# Substitutions in a nanobody against a GreA/GreB family elongation factor

The nanobody in this series covered a patch of beta strands and adjoining loops on a GreA/GreB family elongation factor from Gammaproteobacteria. That surface was rich in glutamate and aspartate, interspersed with isoleucine and other nonpolar residues. All structures and binding effects described here, however believable, were computed rather than measured.

Target sequence: MINKHYFVSRKGLSSLIKMKETLKNELYRATKEMGESVKRDNDLRENPEYMQLQTKISYELPSKIAELGRVIEKHILIEETDEIKNDIYDEVVPGCQVMVEDEDGNQRLFSIMGYDESEPSKGVISYLTPIAQLLLHKVIGDQIELKFQGKNLLYEIIDIRRSPELN

Starting nanobody: QVQLVETGGGLVQPGGSLRLSCAASGFTFSRSYMGWARQVPGKGLEWVSRILVGGMANYQDSVKGRFTISRDNAKSTVYLQMNSLKPEDTAVYYCAKNAGWSPDAWDLWGQGTQVTVSS

This is the structural model for those sequences.
Amino acid sequence: MINKHYFVSRKGLSSLIKMKETLKNELYRATKEMGESVKRDNDLRENPEYMQLQTKISYELPSKIAELGRVIEKHILIEETDEIKNDIYDEVVPGCQVMVEDEDGNQRLFSIMGYDESEPSKGVISYLTPIAQLLLHKVIGDQIELKFQGKNLLYEIIDIRRSPELN
Amino acid sequence: QVQLVETGGGLVQPGGSLRLSCAASGFTFSRSYMGWARQVPGKGLEWVSRILVGGMANYQDSVKGRFTISRDNAKSTVYLQMNSLKPEDTAVYYCAKNAGWSPDAWDLWGQGTQVTVSS
Repeated sequence: MINKHYFVSRKGLSSLIKMKETLKNELYRATKEMGESVKRDNDLRENPEYMQLQTKISYELPSKIAELGRVIEKHILIEETDEIKNDIYDEVVPGCQVMVEDEDGNQRLFSIMGYDESEPSKGVISYLTPIAQLLLHKVIGDQIELKFQGKNLLYEIIDIRRSPELN
Repeated sequence: QVQLVETGGGLVQPGGSLRLSCAASGFTFSRSYMGWARQVPGKGLEWVSRILVGGMANYQDSVKGRFTISRDNAKSTVYLQMNSLKPEDTAVYYCAKNAGWSPDAWDLWGQGTQVTVSS
């Protein structure tokens, strides 16, 4: 079994714990609802809607709950990493905000956060996203190339700071 | 002890070329954003070109295609190659260091070098 660890922020971890609990409650309700449906009408078990509910209970929800359980169990708190604790930003790490500049002088900000912590409208991306993977371990002056809508965009990293999404 | 010293200015005919050099000392040049600005007679100071730590460059539209900024981190020197010079390029040219994260934060300037484009 390969042991993987997942970066999460403190608020991200809290959100994952809440989501896992929500899904466990949903699984409980769906299981109870199926049991009462069988009491009322056995013919419902032969239609497509019943089969979809059975798949959700037997596979989809348990698989999602198990995934969240692994992330919660094997997490690394971003706020507790050496770089973030000591405000050392020699390279891009989870918990950084990275400023990049393109060939026209336009600047963009990316805040690199933990597992499932993306908010694209705010420039917040999980460290697992392709863009974040290109930025990780880069230093000021390094260049990355992105293909976006058929165009190659060249960016240079010009600043690395603590993400404002961390508290 | 922290300074920027420009050289390479002079008199040149229209269509000619000059190469300006800017020698830097007293700071970590290889981690600094550098640029050129110019003081045109009768006008204010205007931005000409900027070069980032990794070598990505931007230019004012009026010089794009004619001027090339470059840097040599081993020599702590930034250059401006000026080709196809026009009379309107006549100015005192200043080398500048950016303070870091803001494109408008130029915090160290040289003494300037005169470029005159005239018949």

The nanobody's second binding loop, CDR2, supplied most of the starting contacts, meeting the target around Glu101, Ile140 and Glu156. Tyr33 in CDR1 lay against target Ile158, while Trp101 and Pro103 in CDR3 reached target Arg161 and Gln107, respectively. Every substitution was made in the nanobody, and each design was built from and compared with the incumbent, the best design up to that point.

## Tyrosine 33 to arginine and glycine 54 to aspartate

Given tyrosine 33 to arginine and glycine 54 to aspartate, the model expected greatly diminished binding. Tyr33 had rested against target Ile158 and hydrogen-bonded to its backbone, while the backbone of Gly54 had bonded to target Gln143 and Glu156. The variant could not be placed reliably. An aspartate beside Glu156 may have been repelled, but either substitution could have caused the loss.

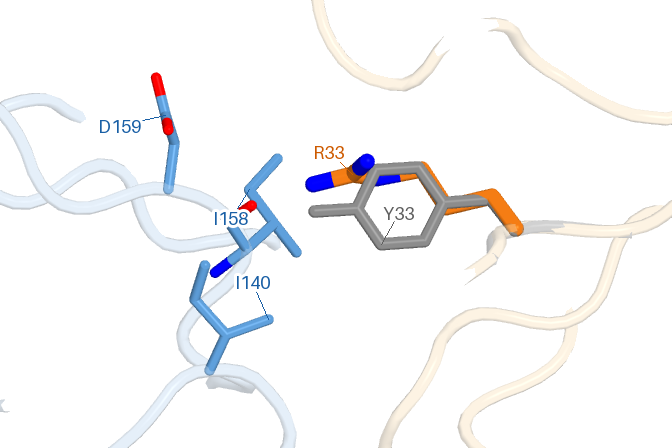
Tyrosine 33 to arginine is overlaid on the incumbent's pose, with the old side chain gray, the new one orange, and target Ile140, Ile158 and Asp159 blue. Each close-up shows one of several predicted models, with close polar atoms joined by dashes; the description keeps to bonds found in a majority of the models.

## Tyrosine 33 to aspartate and asparagine 58 to histidine

The model suggested that tyrosine 33 to aspartate with asparagine 58 to histidine left affinity far lower than before. Asn58 had only grazed target Glu101, Asp102, Glu103 and Gly105, so it had little contact to lose. Trading the ring beside target Ile158 for a short, charged group was plausibly costly, although no dependable structure emerged and the two effects were not separated.

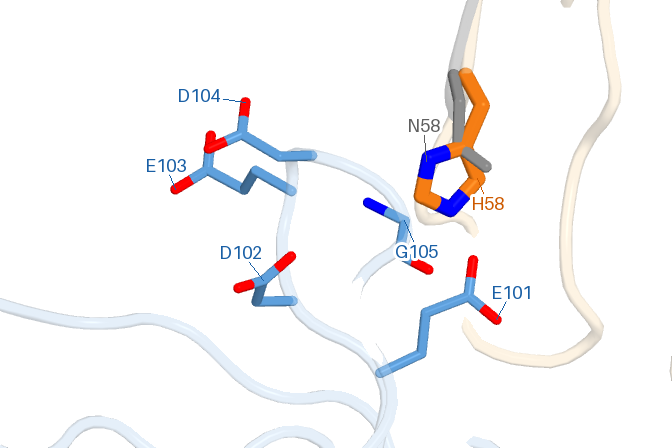
Asparagine 58 to histidine is overlaid on the incumbent's pose beside target Glu101 through Gly105.

## Tyrosine 33 to leucine and leucine 52 to phenylalanine

In the variant with tyrosine 33 to leucine and leucine 52 to phenylalanine, predicted binding was much weaker than in the incumbent. Leu52 had nestled against target Glu101 and Glu156, where a rigid ring may not have fitted. Leucine at 33 also lacked the hydroxyl for a hydrogen bond to target Ile158. With the new arrangement uncertain, both explanations remained open.

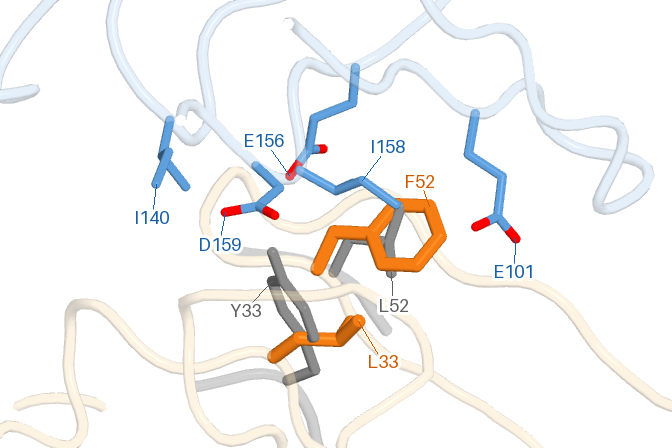
Leucine 52 to phenylalanine and tyrosine 33 to leucine appear with target Glu101, Ile140, Glu156 and Ile158.

## Arginine 50 to asparagine

Scoring arginine 50 to asparagine suggested far poorer binding to the target. Arg50 had formed a salt bridge with target Glu101, and without it the model found no convincing placement. Asparagine is shorter and uncharged, so the likely cause was the loss of a positive charge that could reach this acidic surface.

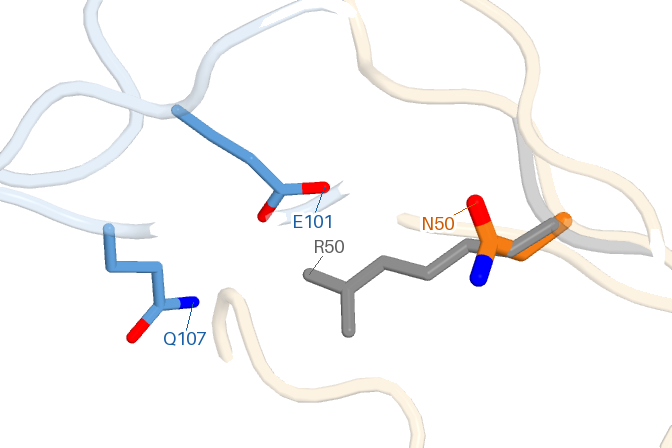
Arginine 50 to asparagine is superimposed on the incumbent's pose near target Glu101 and Gln107.

## Valine 53 to alanine and methionine 56 to leucine

With valine 53 to alanine and methionine 56 to leucine, engagement with the target was predicted to fade. Val53 had leaned on target Ile140 and Gly141, and Met56 had stretched across target Asp102, Glu103, Leu154, Tyr155 and Glu156. The new contacts were unresolved. Alanine offers less nonpolar surface, and branched leucine lacks methionine's flexible reach, so either could have loosened the fit.

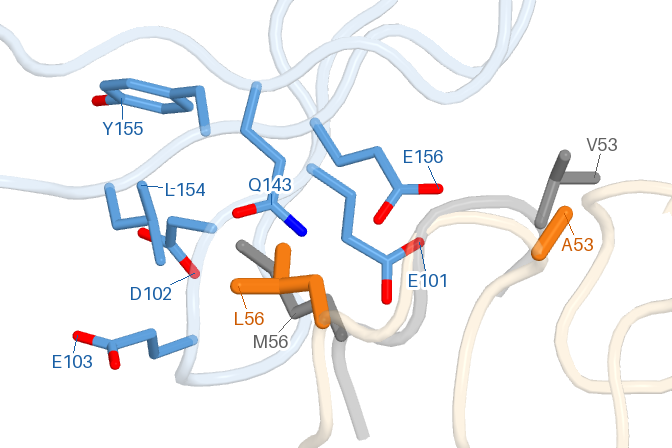
Methionine 56 to leucine and valine 53 to alanine appear with target Asp102, Glu103, Leu154, Tyr155 and Glu156.

## Proline 103 to asparagine

Given proline 103 to asparagine, the model expected essentially unaltered binding. The nanobody's Pro103 had touched target Gln107, whereas asparagine kept no consistent contact. That touch therefore seemed to contribute little. With no gain, the starting design remained the incumbent.

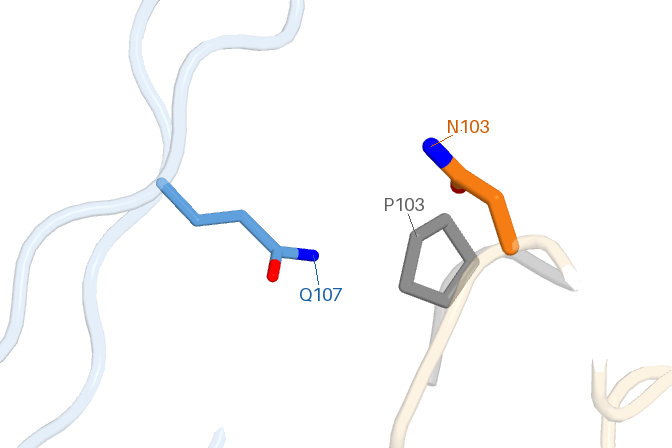
Proline 103 to asparagine is shown beside target Gln107.

## Valine 53 to glutamate and asparagine 58 to aspartate

The model suggested that valine 53 to glutamate with asparagine 58 to aspartate left affinity lower than before. Val53 had faced the target's nonpolar Ile140, and Asn58 had bordered its acidic run from Glu101 to Glu103. Negative charge probably suited neither place, though the variant gave no trustworthy structure and neither substitution was tested alone.

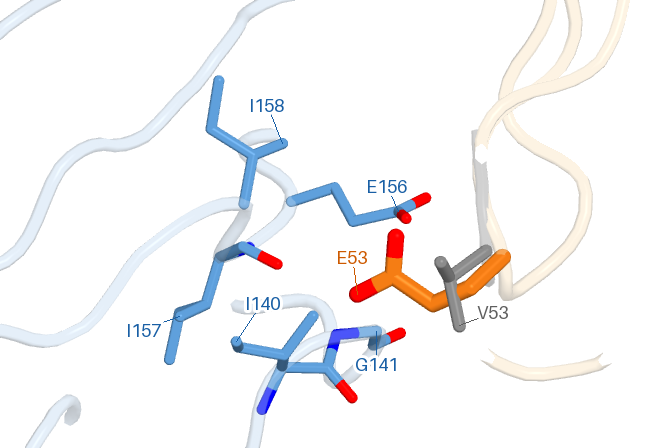
Valine 53 to glutamate is laid onto the incumbent's pose near target Ile140, Gly141 and Glu156.

## Methionine 56 to threonine

In the methionine 56 to threonine variant, the computed bond with the target was weaker than in the incumbent. Met56 had spanned the target from Asp102 and Glu103 to the strand carrying Leu154, Tyr155 and Glu156. Threonine's position was not established, but its short, branched side chain seemed unlikely to cover both stretches.

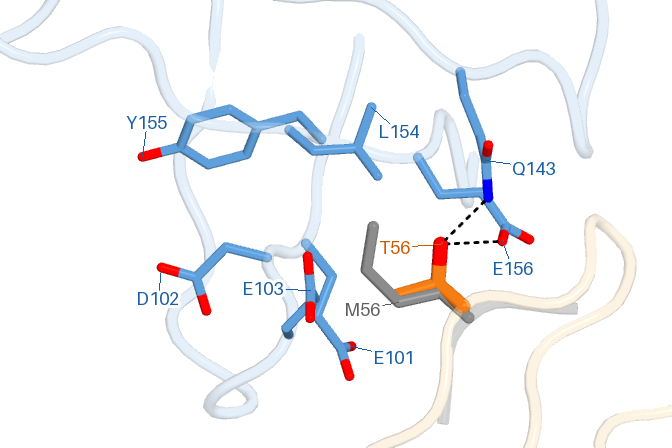
Methionine 56 to threonine is shown among target Asp102, Glu103, Leu154, Tyr155 and Glu156.

## Leucine 52 to lysine

Scoring leucine 52 to lysine suggested much poorer binding. Because Leu52 had lain against target Glu101 and Glu156, a positive charge might have looked attractive, yet the model settled on no clear complex. Glutamate has a nonpolar stem as well as a charged tip, and leucine's fit against those stems may have mattered more than charge pairing.

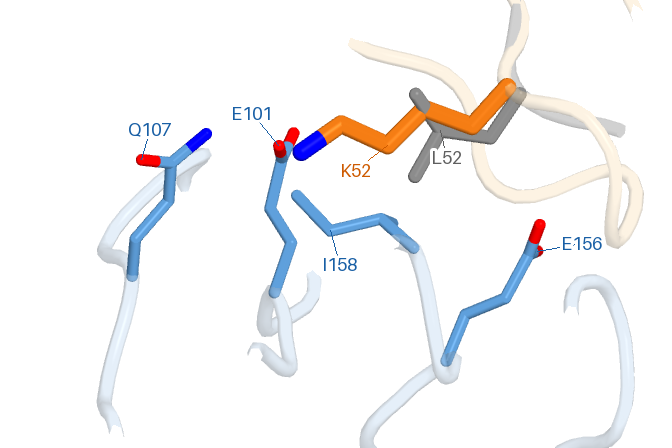
Leucine 52 to lysine is overlaid on the incumbent's pose with target Glu101, Gln107, Glu156 and Ile158.

## Leucine 52 to isoleucine

The leucine 52 to isoleucine variant's engagement with the target was expected to fade. The loss was smaller than with lysine, though the binding geometry was again uncertain. Isoleucine matches leucine in size and nonpolar character but branches nearer the backbone, which suggested that the space beside target Glu101 and Glu156 was sensitive to shape.

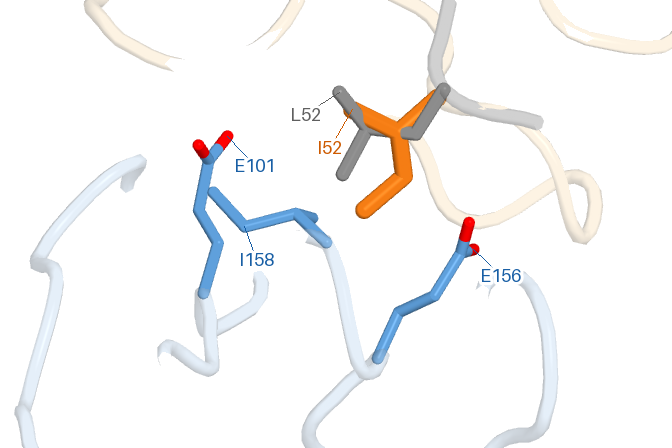
Leucine 52 to isoleucine appears beside target Glu101, Glu156 and Ile158.

## Tyrosine 33 to tryptophan

Given tyrosine 33 to tryptophan, the model expected binding to stay about the same. Tryptophan still rested against target Ile158 but lost the hydrogen bond to its backbone. Either that bond was worth little or the larger ring compensated for it. The substitution was not carried forward.

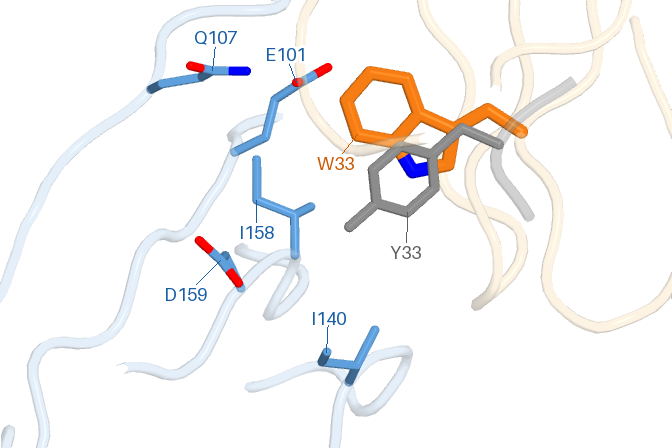
Tyrosine 33 to tryptophan is shown with target Glu101, Gln107, Ile140, Ile158 and Asp159.

## Glycine 54 to aspartate and proline 103 to glycine

The model suggested that glycine 54 to aspartate with proline 103 to glycine left affinity far lower than before. Gly54's backbone bonds to target Gln143 and Glu156 had required a close approach, which aspartate could have hindered through bulk or charge. Glycine in place of the proline beside target Gln107 may also have slackened CDR3. Neither design containing Asp54 gave a reliable complex, which cast suspicion on it without isolating it.

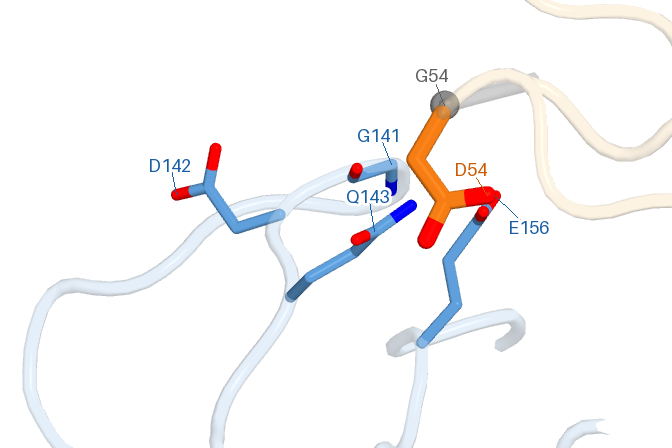
Glycine 54 to aspartate is superimposed on the incumbent's pose near target Gly141, Asp142, Gln143 and Glu156.

## Valine 53 to proline and asparagine 58 to tyrosine

In the variant with valine 53 to proline and asparagine 58 to tyrosine, predicted binding was stronger than in the incumbent. Where Asn58 had merely brushed the surface, Tyr58 lay across target Glu101, Glu103 and Gly105 and hydrogen-bonded to Glu101 and the backbone of Asp102. Pro53 kept the contact with target Ile140 but lost the one with Gly141, along with the backbone hydrogen bond to Glu156, as expected of a residue with no amide hydrogen. Elsewhere, the nanobody's Trp101 gained a backbone hydrogen bond to target Gln107.

Tyrosine's broad ring and hydroxyl offered a plausible explanation, but proline might also have helped by stiffening the loop. Both substitutions were carried forward in the new incumbent.

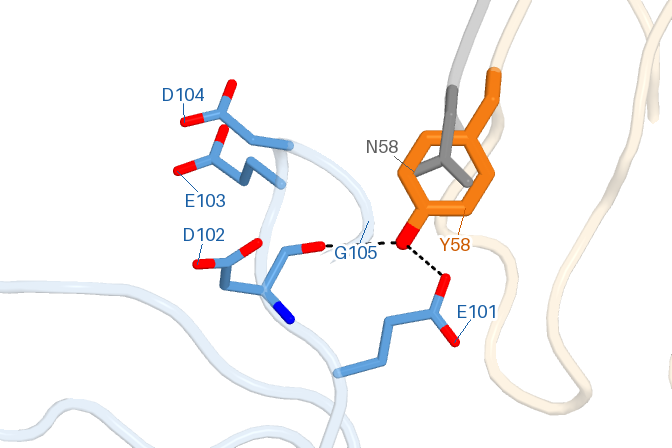
Asparagine 58 to tyrosine is shown beside target Glu101 through Gly105.

## Proline 53 to arginine and methionine 56 to lysine

Scoring proline 53 to arginine with methionine 56 to lysine suggested far poorer binding. Pro53 had met target Ile140, and Met56 had lain along target Glu103, Leu154 and Glu156. The variant could not be positioned with confidence. Despite the acidic surroundings, added positive charge apparently did not make up for losing these nonpolar side chains.

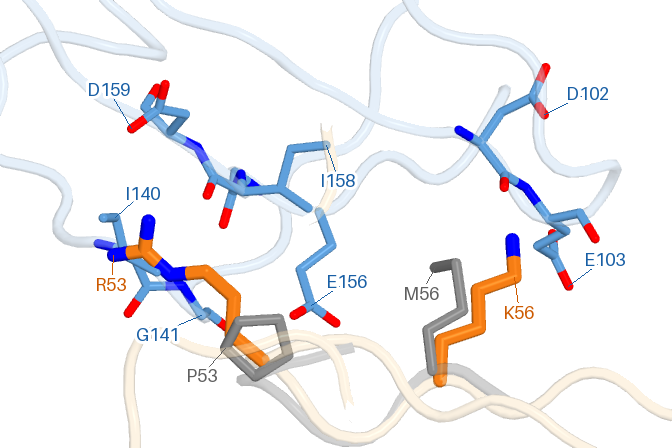
Methionine 56 to lysine and proline 53 to arginine are laid onto the incumbent's pose near target Asp102, Glu103, Ile140 and Glu156.

## Tyrosine 33 to isoleucine

The tyrosine 33 to isoleucine variant's engagement with the target was predicted to intensify greatly. In the incumbent, Tyr33 no longer held target Ile158 and only skimmed target Glu101. Ile33 made similarly faint contact, with Ile158, so the contacts did not explain the gain. A smaller nonpolar side chain may have let its neighbours settle better, although the earlier design with leucine here, in a different background and paired with Phe52, had fared badly. Ile33 joined Pro53 and Tyr58 in the new incumbent.

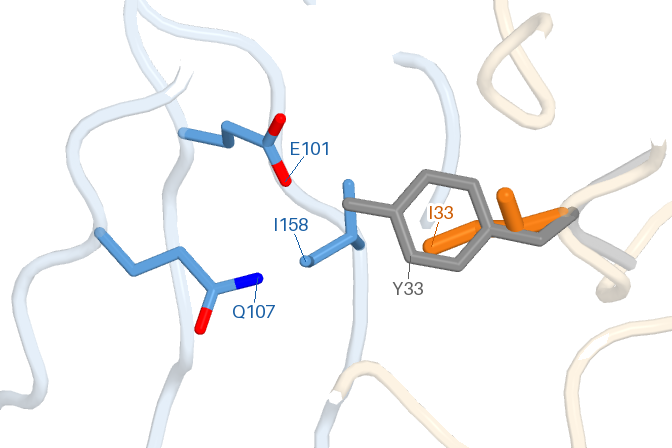
Tyrosine 33 to isoleucine appears with target Glu101, Gln107 and Ile158.

## Tyrosine 58 to glutamate

Given tyrosine 58 to glutamate, the model expected sharply diminished binding. The substitution removed the ring that had covered target Glu101, Glu103 and Gly105, along with its hydrogen-bonding hydroxyl, and no credible placement remained. Lost contact and repulsion from the acidic loop probably both contributed.

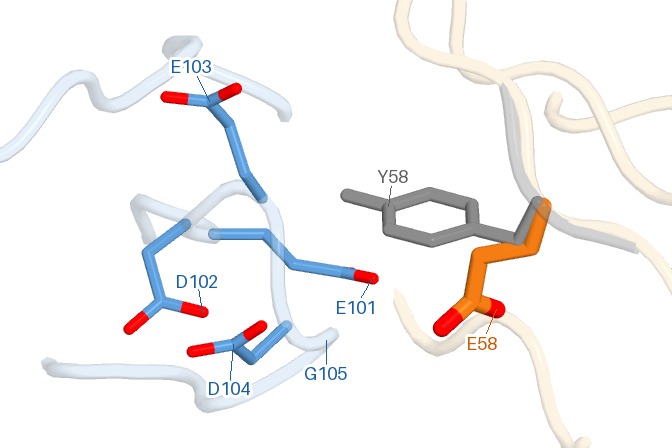
Tyrosine 58 to glutamate is overlaid on the incumbent's pose beside target Glu101 through Gly105.

## Leucine 52 to tryptophan

The model suggested that leucine 52 to tryptophan left affinity far lower than before. Leu52 had by then fitted among target Glu101, Glu156 and Ile158. The variant's contacts could not be determined, but tryptophan was probably too bulky, in keeping with a site that favored leucine's shape over every alternative tried.

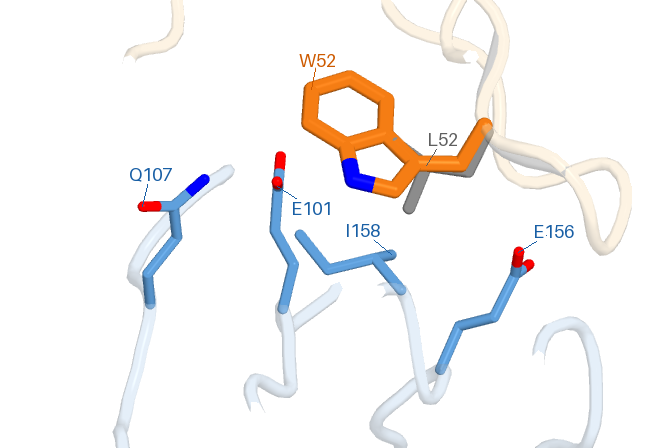
Leucine 52 to tryptophan is superimposed on the incumbent's pose with target Glu101, Gln107, Glu156 and Ile158.

## The final design

The best design combined tyrosine 33 to isoleucine, valine 53 to proline and asparagine 58 to tyrosine. It was predicted to bind far better than the start, and its interface was modelled with moderate confidence.

Final nanobody: QVQLVETGGGLVQPGGSLRLSCAASGFTFSRSIMGWARQVPGKGLEWVSRILPGGMAYYQDSVKGRFTISRDNAKSTVYLQMNSLKPEDTAVYYCAKNAGWSPDAWDLWGQGTQVTVSS

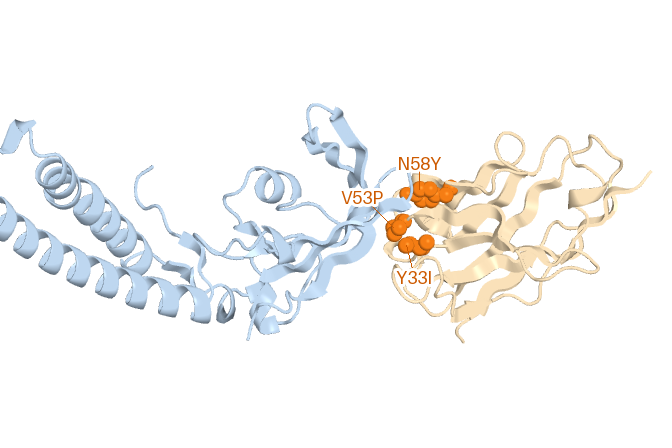
The whole final complex is shown with the target pale blue, the nanobody pale orange, and the side chains that differ from the start as orange spheres.

## What the target wanted from a binder

The predictions favored an interface carried by CDR2 and centred on target Glu101 and Glu156. Within that loop, they favored a long, positive arginine at 50 for the salt bridge, leucine's particular shape at 52, a flexible methionine at 56, and a tyrosine at 58 that could both cover the surface and hydrogen-bond to it. A compact proline at 53 against target Ile140 and a glycine at 54 beside target Glu156 also fitted, although those positions were only changed in pairs.

Outside CDR2, isoleucine was preferred to tyrosine at nanobody position 33 once Pro53 and Tyr58 were present, and position 103 tolerated asparagine. In the final model, the nanobody's Arg31 lay against target Ile140 and its Trp101 against target Met99, Ile158 and Asp159, but neither was varied.

The predictions disfavored shortening nanobody Arg50 or Met56, enlarging or reshaping Leu52, and every design that brought a new acidic side chain to this acidic surface. Designs that put positive charges in place of nonpolar or aromatic contacts also fared poorly. Overall, they favored keeping the well-placed salt bridge and surrounding it with closely fitting, uncharged side chains.